Mutating a nanobody against an EthD domain-containing protein

The surface covered by the nanobody was a helical stretch of an EthD domain-containing protein from Actinomycetes, together with neighboring loops and a little strand. Polar and charged side chains lay toward one end of the stretch, with proline, leucine and glycine further along. The structures and binding outcomes here are all predictions, with no experimental affinity measurements behind them.

Target sequence, possibly one domain of a longer protein: MSYKIVAFLAKREGLSMEDFVDYYENRHVPLVLGLPETPNSYVRNYIEPSGDDIEFDVISELRFDDEGAYKRWIAAMFAPNSGIPEDEDQFLDRRRTRSHVVRECPISSVQ

Starting nanobody sequence: DVQLQASGGGSVQAGGSLRLSCVASQNINRFKVMGWYRQVPGSQRERVALINKDFTYYAGSVEGRFTISRDNAKNSIYLQMNNLKPEDSAVYYCRAVNDRSYWGQGTQVTVSS

Residues are numbered sequentially along each chain, not by an antibody numbering scheme. In the starting model, the binder's CDR1 placed K32 against target L33 and V33 against target P30 and L33. In CDR2, L50 rested on target G34, F55 on P30 and L31, and Y57 on L31, while V97 of CDR3 met target L33. Hydrogen bonds ran from binder Y37, R47, N52, Y57 and R95 to the target backbone at G34, S82, N26, N81 and L35, respectively.

Each mutant was made from the best design so far, called the current lead, and compared with it. Mutations always refer to the binder.

1. V33W/L50I ranked far lower than the starting design. In CDR1, V33 had lain against target P30 and L33, and in CDR2, L50 had covered target G34. The mutant gave no reliable pose, so its new contacts could not be read. Tryptophan is much larger than valine, and isoleucine branches closer to the backbone than leucine. Either could have spoiled a close fit against the helix, but their effects could not be separated.

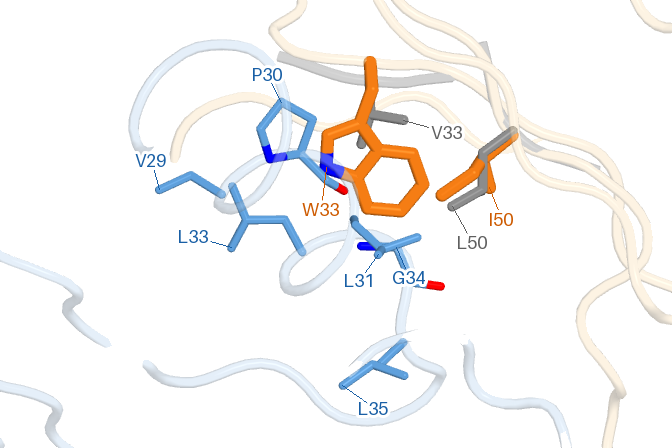
V33W/L50I laid onto the earlier design's pose, with old side chains in gray, new ones in orange and target residues, including P30, L33 and G34, in blue. In every panel, a dashed line is a polar contact in that particular model; only those that persist from model to model count as bonds in the text.

2. F55G/N98H was predicted to be strongly deleterious. The CDR2 ring of F55 had covered target P30 and L31, whereas N98 in CDR3 had only grazed target L33. No dependable model of the complex emerged. Glycine removes the whole ring and loosens the backbone, which made F55G the more obvious suspect, although a contribution from the histidine could not be excluded.

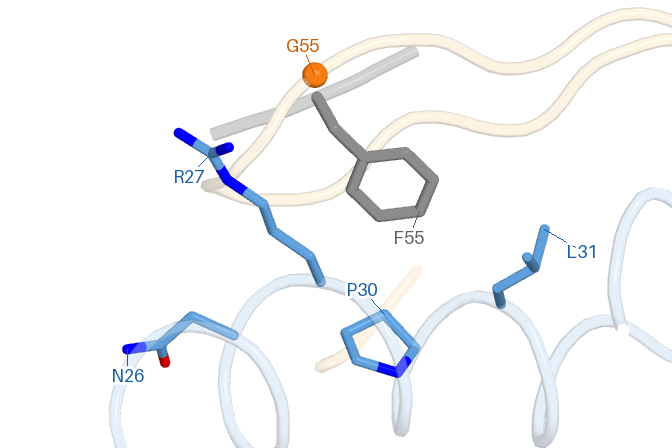
F55G laid onto the earlier design's pose, beside target N26, R27, P30 and L31.

3. V33T on its own ranked far below the current lead, which was still the starting design. Threonine has nearly the shape of valine but carries a hydroxyl in place of one methyl group. Valine had nestled against target P30 and L33, and with threonine the binder could not be placed with confidence. Those nonpolar side chains offer a hydroxyl no partner, so the likely cost was burying a polar group without a hydrogen bond to repay it.

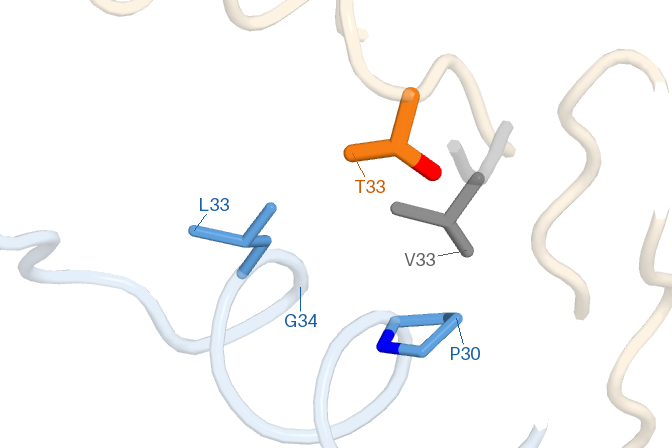
V33T with target P30, L33 and G34.

4. D54Y was predicted to be beneficial. The aspartate in CDR2 had made only glancing contact with target N26, while the tyrosine packed against it. An aromatic ring can lie along an asparagine side chain, and the added contact, perhaps helped by removing a charge from the rim of the interface, plausibly explained the gain. The mutant ranked higher even though binder V33 lost its contact with target L33. D54Y was carried forward in the current lead.

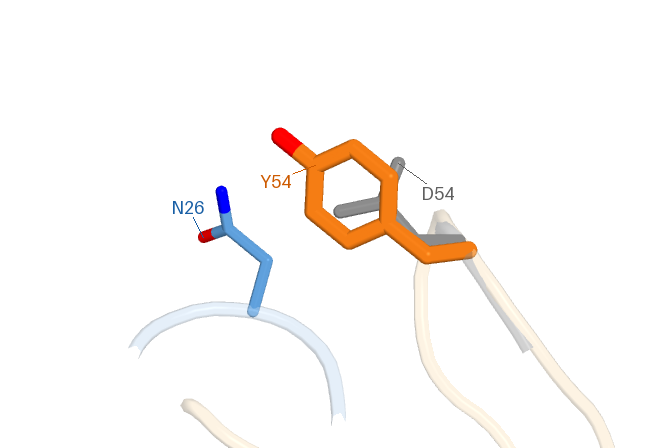
D54Y next to target N26.

5. With F55Y/V97T, the design ranked lower. In the current lead, F55 lay across target R27, P30 and L31. The tyrosine met N26 and R27 instead, leaving the nonpolar part of the helix for its more polar end. In CDR3, threonine at 97 kept the contact that valine had made with target L33. The visible change was therefore at 55, but this pair alone could not show which mutation was responsible.

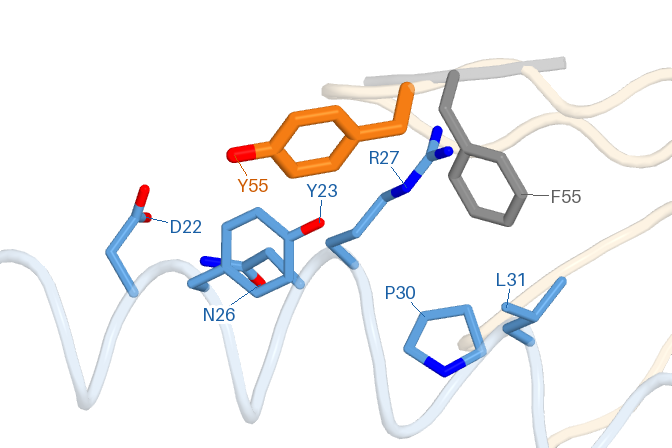
F55Y among target residues including N26, R27, P30 and L31.

6. F55Y alone was also predicted to be deleterious. Of the phenylalanine's partners on the target, R27, P30 and L31, the tyrosine retained only R27. Binder Y57 also lost its hydrogen bond to the backbone of target N81. A single added hydroxyl was thus enough to lower the rank, probably because the ring could no longer settle in the same way on the proline and leucine. Whether V97T had carried a cost of its own remained unknown.

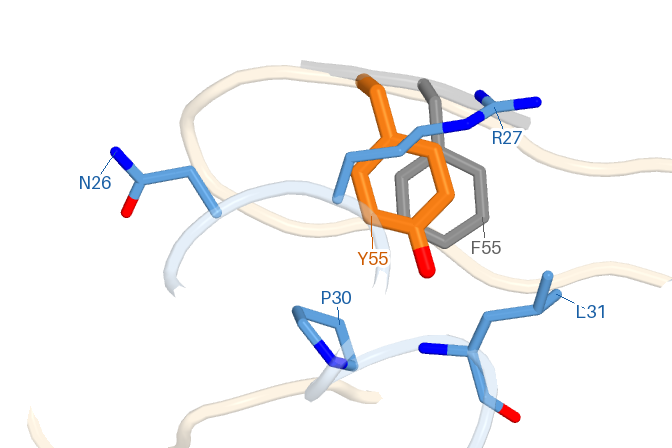
F55Y alone, with target N26, R27, P30 and L31.

7. K53P/Y57I, both in CDR2, ranked higher than the current lead. Neither lysine nor proline at 53 had a stable contact with the target. Y57 had packed on target L31 and hydrogen-bonded to the N81 backbone, whereas isoleucine merely brushed L31, so the mutated residues' own contacts did not explain the gain. The additions came elsewhere: binder V33 regained target L33, framework R47 bonded to the backbone of target N81, and Y54 extended its packing to target R27. Proline may have stiffened the loop, or the smaller residue at 57 may have let the binder seat differently. Neither was tested alone, and both joined D54Y in the current lead.

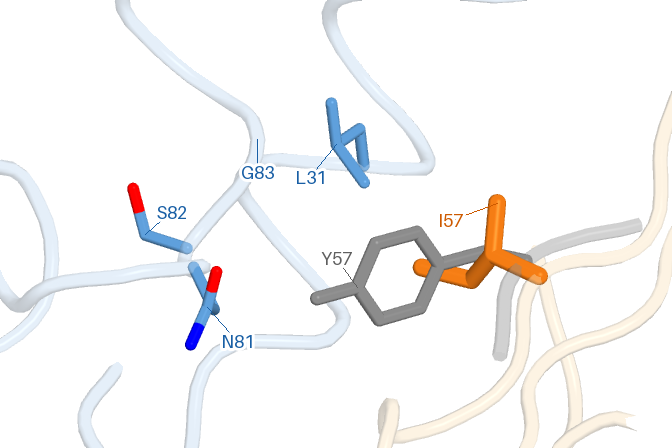
Y57I near target L31, N81, S82 and G83.

8. The prediction for K32D/Y54N was strongly deleterious. In the current lead, K32 formed a salt bridge with target E25 and leaned on L33, although it also sat near the like charge of target R44. Y54 packed on target N26 and R27 and used its own backbone to hydrogen-bond to R27. The mutant had no trustworthy pose. Aspartate might have suited R44, but it would be expected to repel E25 and offer little packing, while asparagine gave up the ring at 54. Either loss, or both, could have mattered.

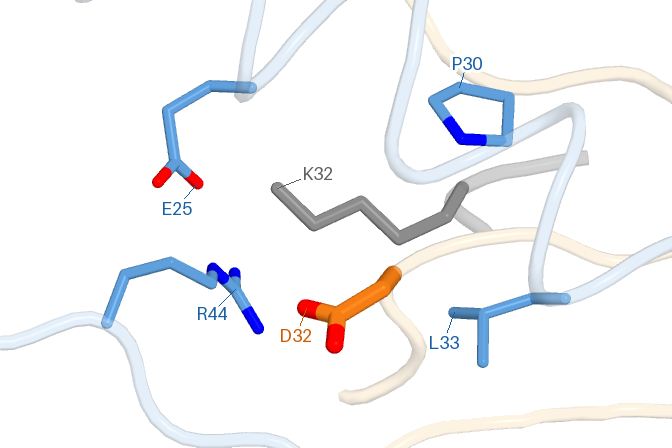
K32D with target E25, P30, L33 and R44.

9. Y54L ranked below the current lead. Leucine still packed on target N26, but it kept neither the packing nor the backbone hydrogen bond that tyrosine had made with R27. Nearby, binder N52 lost its hydrogen bond to the N26 backbone. Being hydrophobic was apparently not sufficient here, and the longer, flatter tyrosine seemed better able to span both target residues and keep the loop in place.

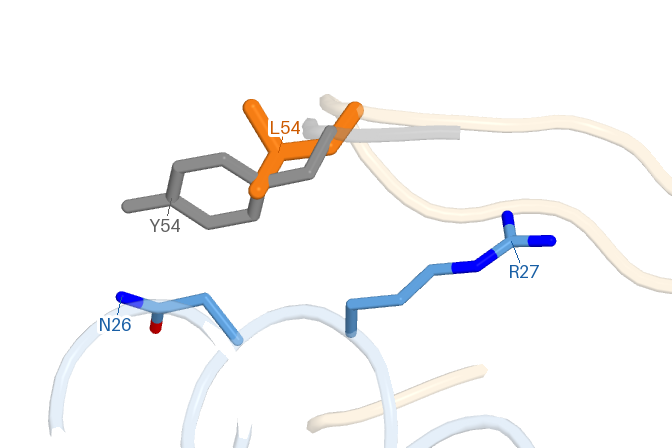
Y54L beside target N26 and R27.

10. F55W/I57L was predicted to be deleterious. F55 in the current lead rested on target R27 and P30. Tryptophan kept both, reached L31 and added a hydrogen bond to the N26 backbone. Leucine at 57, like isoleucine, hardly met target L31. Meanwhile, binder Y54 lost both its packing and its backbone hydrogen bond with target R27. The larger ring may have gained its contacts at its neighbor's expense, though I57L could also have shifted the loop.

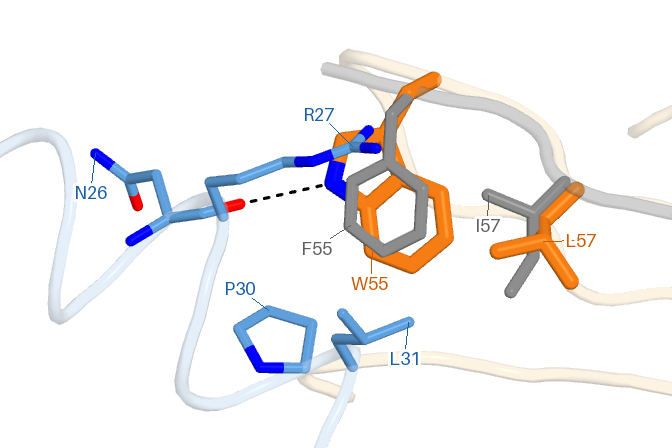
F55W/I57L with target N26, R27, P30 and L31.

11. Made by itself, F55W again ranked lower. Tryptophan covered target R27, P30 and L31, where phenylalanine had covered R27 and P30, and this time its hydrogen bond went to the R27 backbone. No loss appeared elsewhere, so the contacts did not account for the result, and disturbing Y54 could not be the general explanation. A longer set of contacts was no guarantee of a better predicted fit.

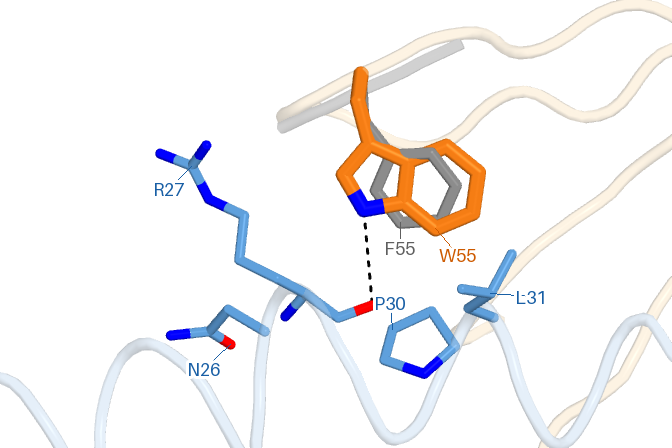
F55W alone, against target N26, R27, P30 and L31.

12. Y54R/V97I fell far below the current lead in rank. Arginine formed a salt bridge with target D22 and still packed on N26, but it gave up the tyrosine's interactions with R27. Isoleucine at 97 met target L33, as valine had. Elsewhere, binder I57 gained packing on target L31, while binder V33 lost target L33. A salt bridge at an exposed edge often repays little, and the larger residue at 97 may have displaced V33 from the leucine they shared. The drop could not be assigned to either mutation.

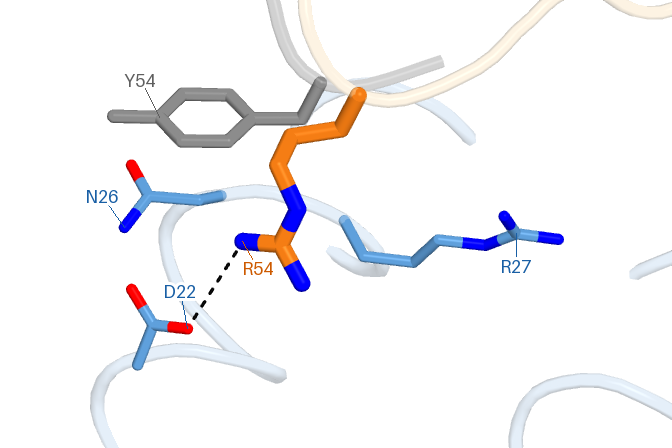
Y54R with target D22, N26 and R27.

13. For F55N, the predicted effect was severely deleterious. The phenylalanine had lain on target R27 and P30, and its replacement left no credible pose. Asparagine is small and polar, with little surface to offer a proline ring or the hydrocarbon stem of an arginine. Together with the milder losses from tyrosine and tryptophan, this suggested that an aromatic ring mattered at 55 and that phenylalanine was the best-fitting ring tried.

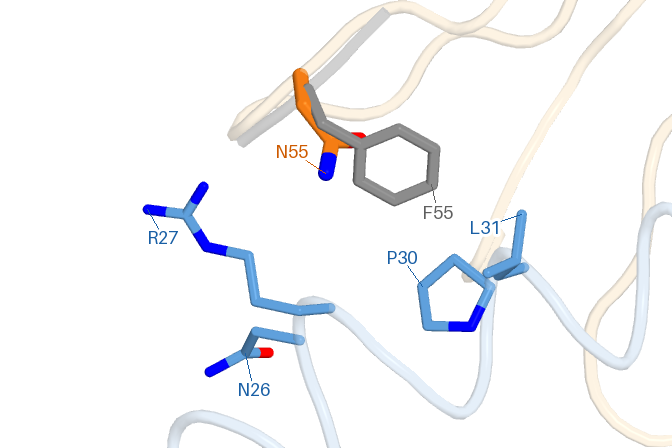
F55N with target N26, R27, P30 and L31.

14. Y54K ranked lower than the current lead. Where tyrosine had engaged target N26 and R27, lysine only skimmed N26. It has the length to reach, but it is flexible, lacks a flat face and brings a positive charge close to that of R27. Any of these features could have discouraged it from lying against the helix.

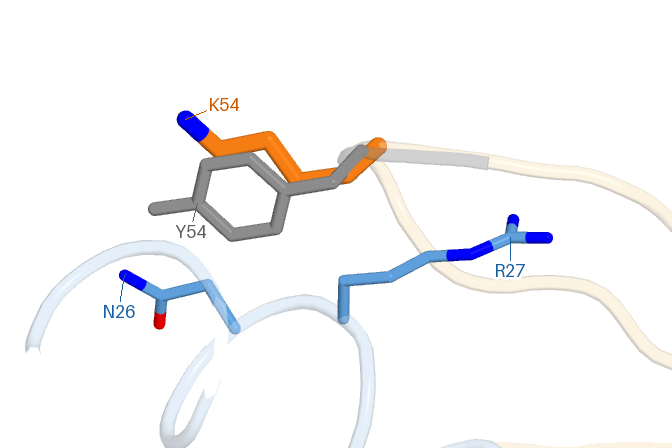
Y54K near target N26 and R27.

15. L50F/F55L was predicted to be highly deleterious. L50 had sat on target G34 and F55 on target R27 and P30, and after the exchange no pose was reliable enough to interpret. Glycine lets a partner come very close to the helix backbone, so a rigid ring at 50 may have been too bulky, while leucine at 55 lacked the aromatic face. Both positions stayed hydrophobic, which pointed to the importance of shape without showing which change cost more.

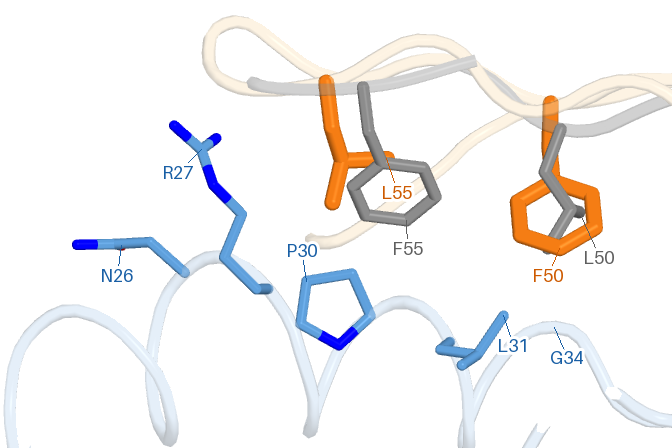
L50F/F55L with target N26, R27, P30, L31 and G34.

16. Y54G left the design ranked lower. Glycine made no lasting contact with the target, losing the tyrosine's packing on N26 and R27. The backbone hydrogen bond to R27 disappeared too, although glycine has the atoms needed to make it. This suggested that the tyrosine side chain helped hold its own backbone in position.

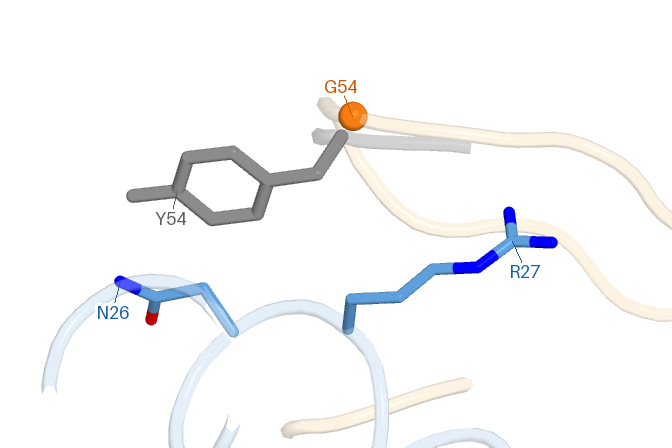
Y54G opposite target N26 and R27.

The best design overall was the one reached in mutant 7, carrying K53P/D54Y/Y57I, all in CDR2. It ranked far higher than the starting nanobody, and its predicted interface was of moderate confidence.

Final nanobody sequence: DVQLQASGGGSVQAGGSLRLSCVASQNINRFKVMGWYRQVPGSQRERVALINPYFTIYAGSVEGRFTISRDNAKNSIYLQMNNLKPEDSAVYYCRAVNDRSYWGQGTQVTVSS

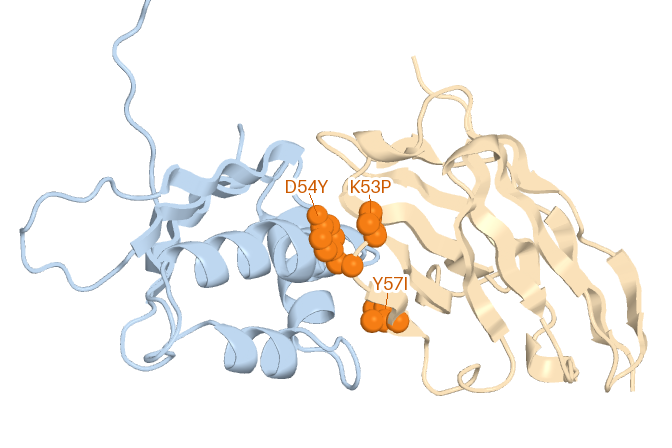
The whole final complex, with the target in pale blue, the binder in pale orange and the side chains changed by K53P/D54Y/Y57I as orange spheres.

The predictions favored a binder that laid closely fitting nonpolar and aromatic side chains along the target helix from N26 to G34. Binder position 33 did best with a small, nonpolar valine on target P30 and L33. Position 55 favored phenylalanine on target R27 and P30, and position 54 favored tyrosine across target N26 and R27. Proline at 53 and isoleucine at 57 were favored as a pair, despite making little contact themselves.

Binder K32, paired with target E25, was also retained, as were L50 on target G34 and V97 on target L33, although these positions were only changed alongside others. Binder Y37, R47, N52 and R95 supplied hydrogen bonds to the target backbone and were never varied. The predictions argued against even a modestly polar side chain at 33, against a larger or more polar residue at 55, and against trading the ring at 54 for a charged, aliphatic or absent side chain.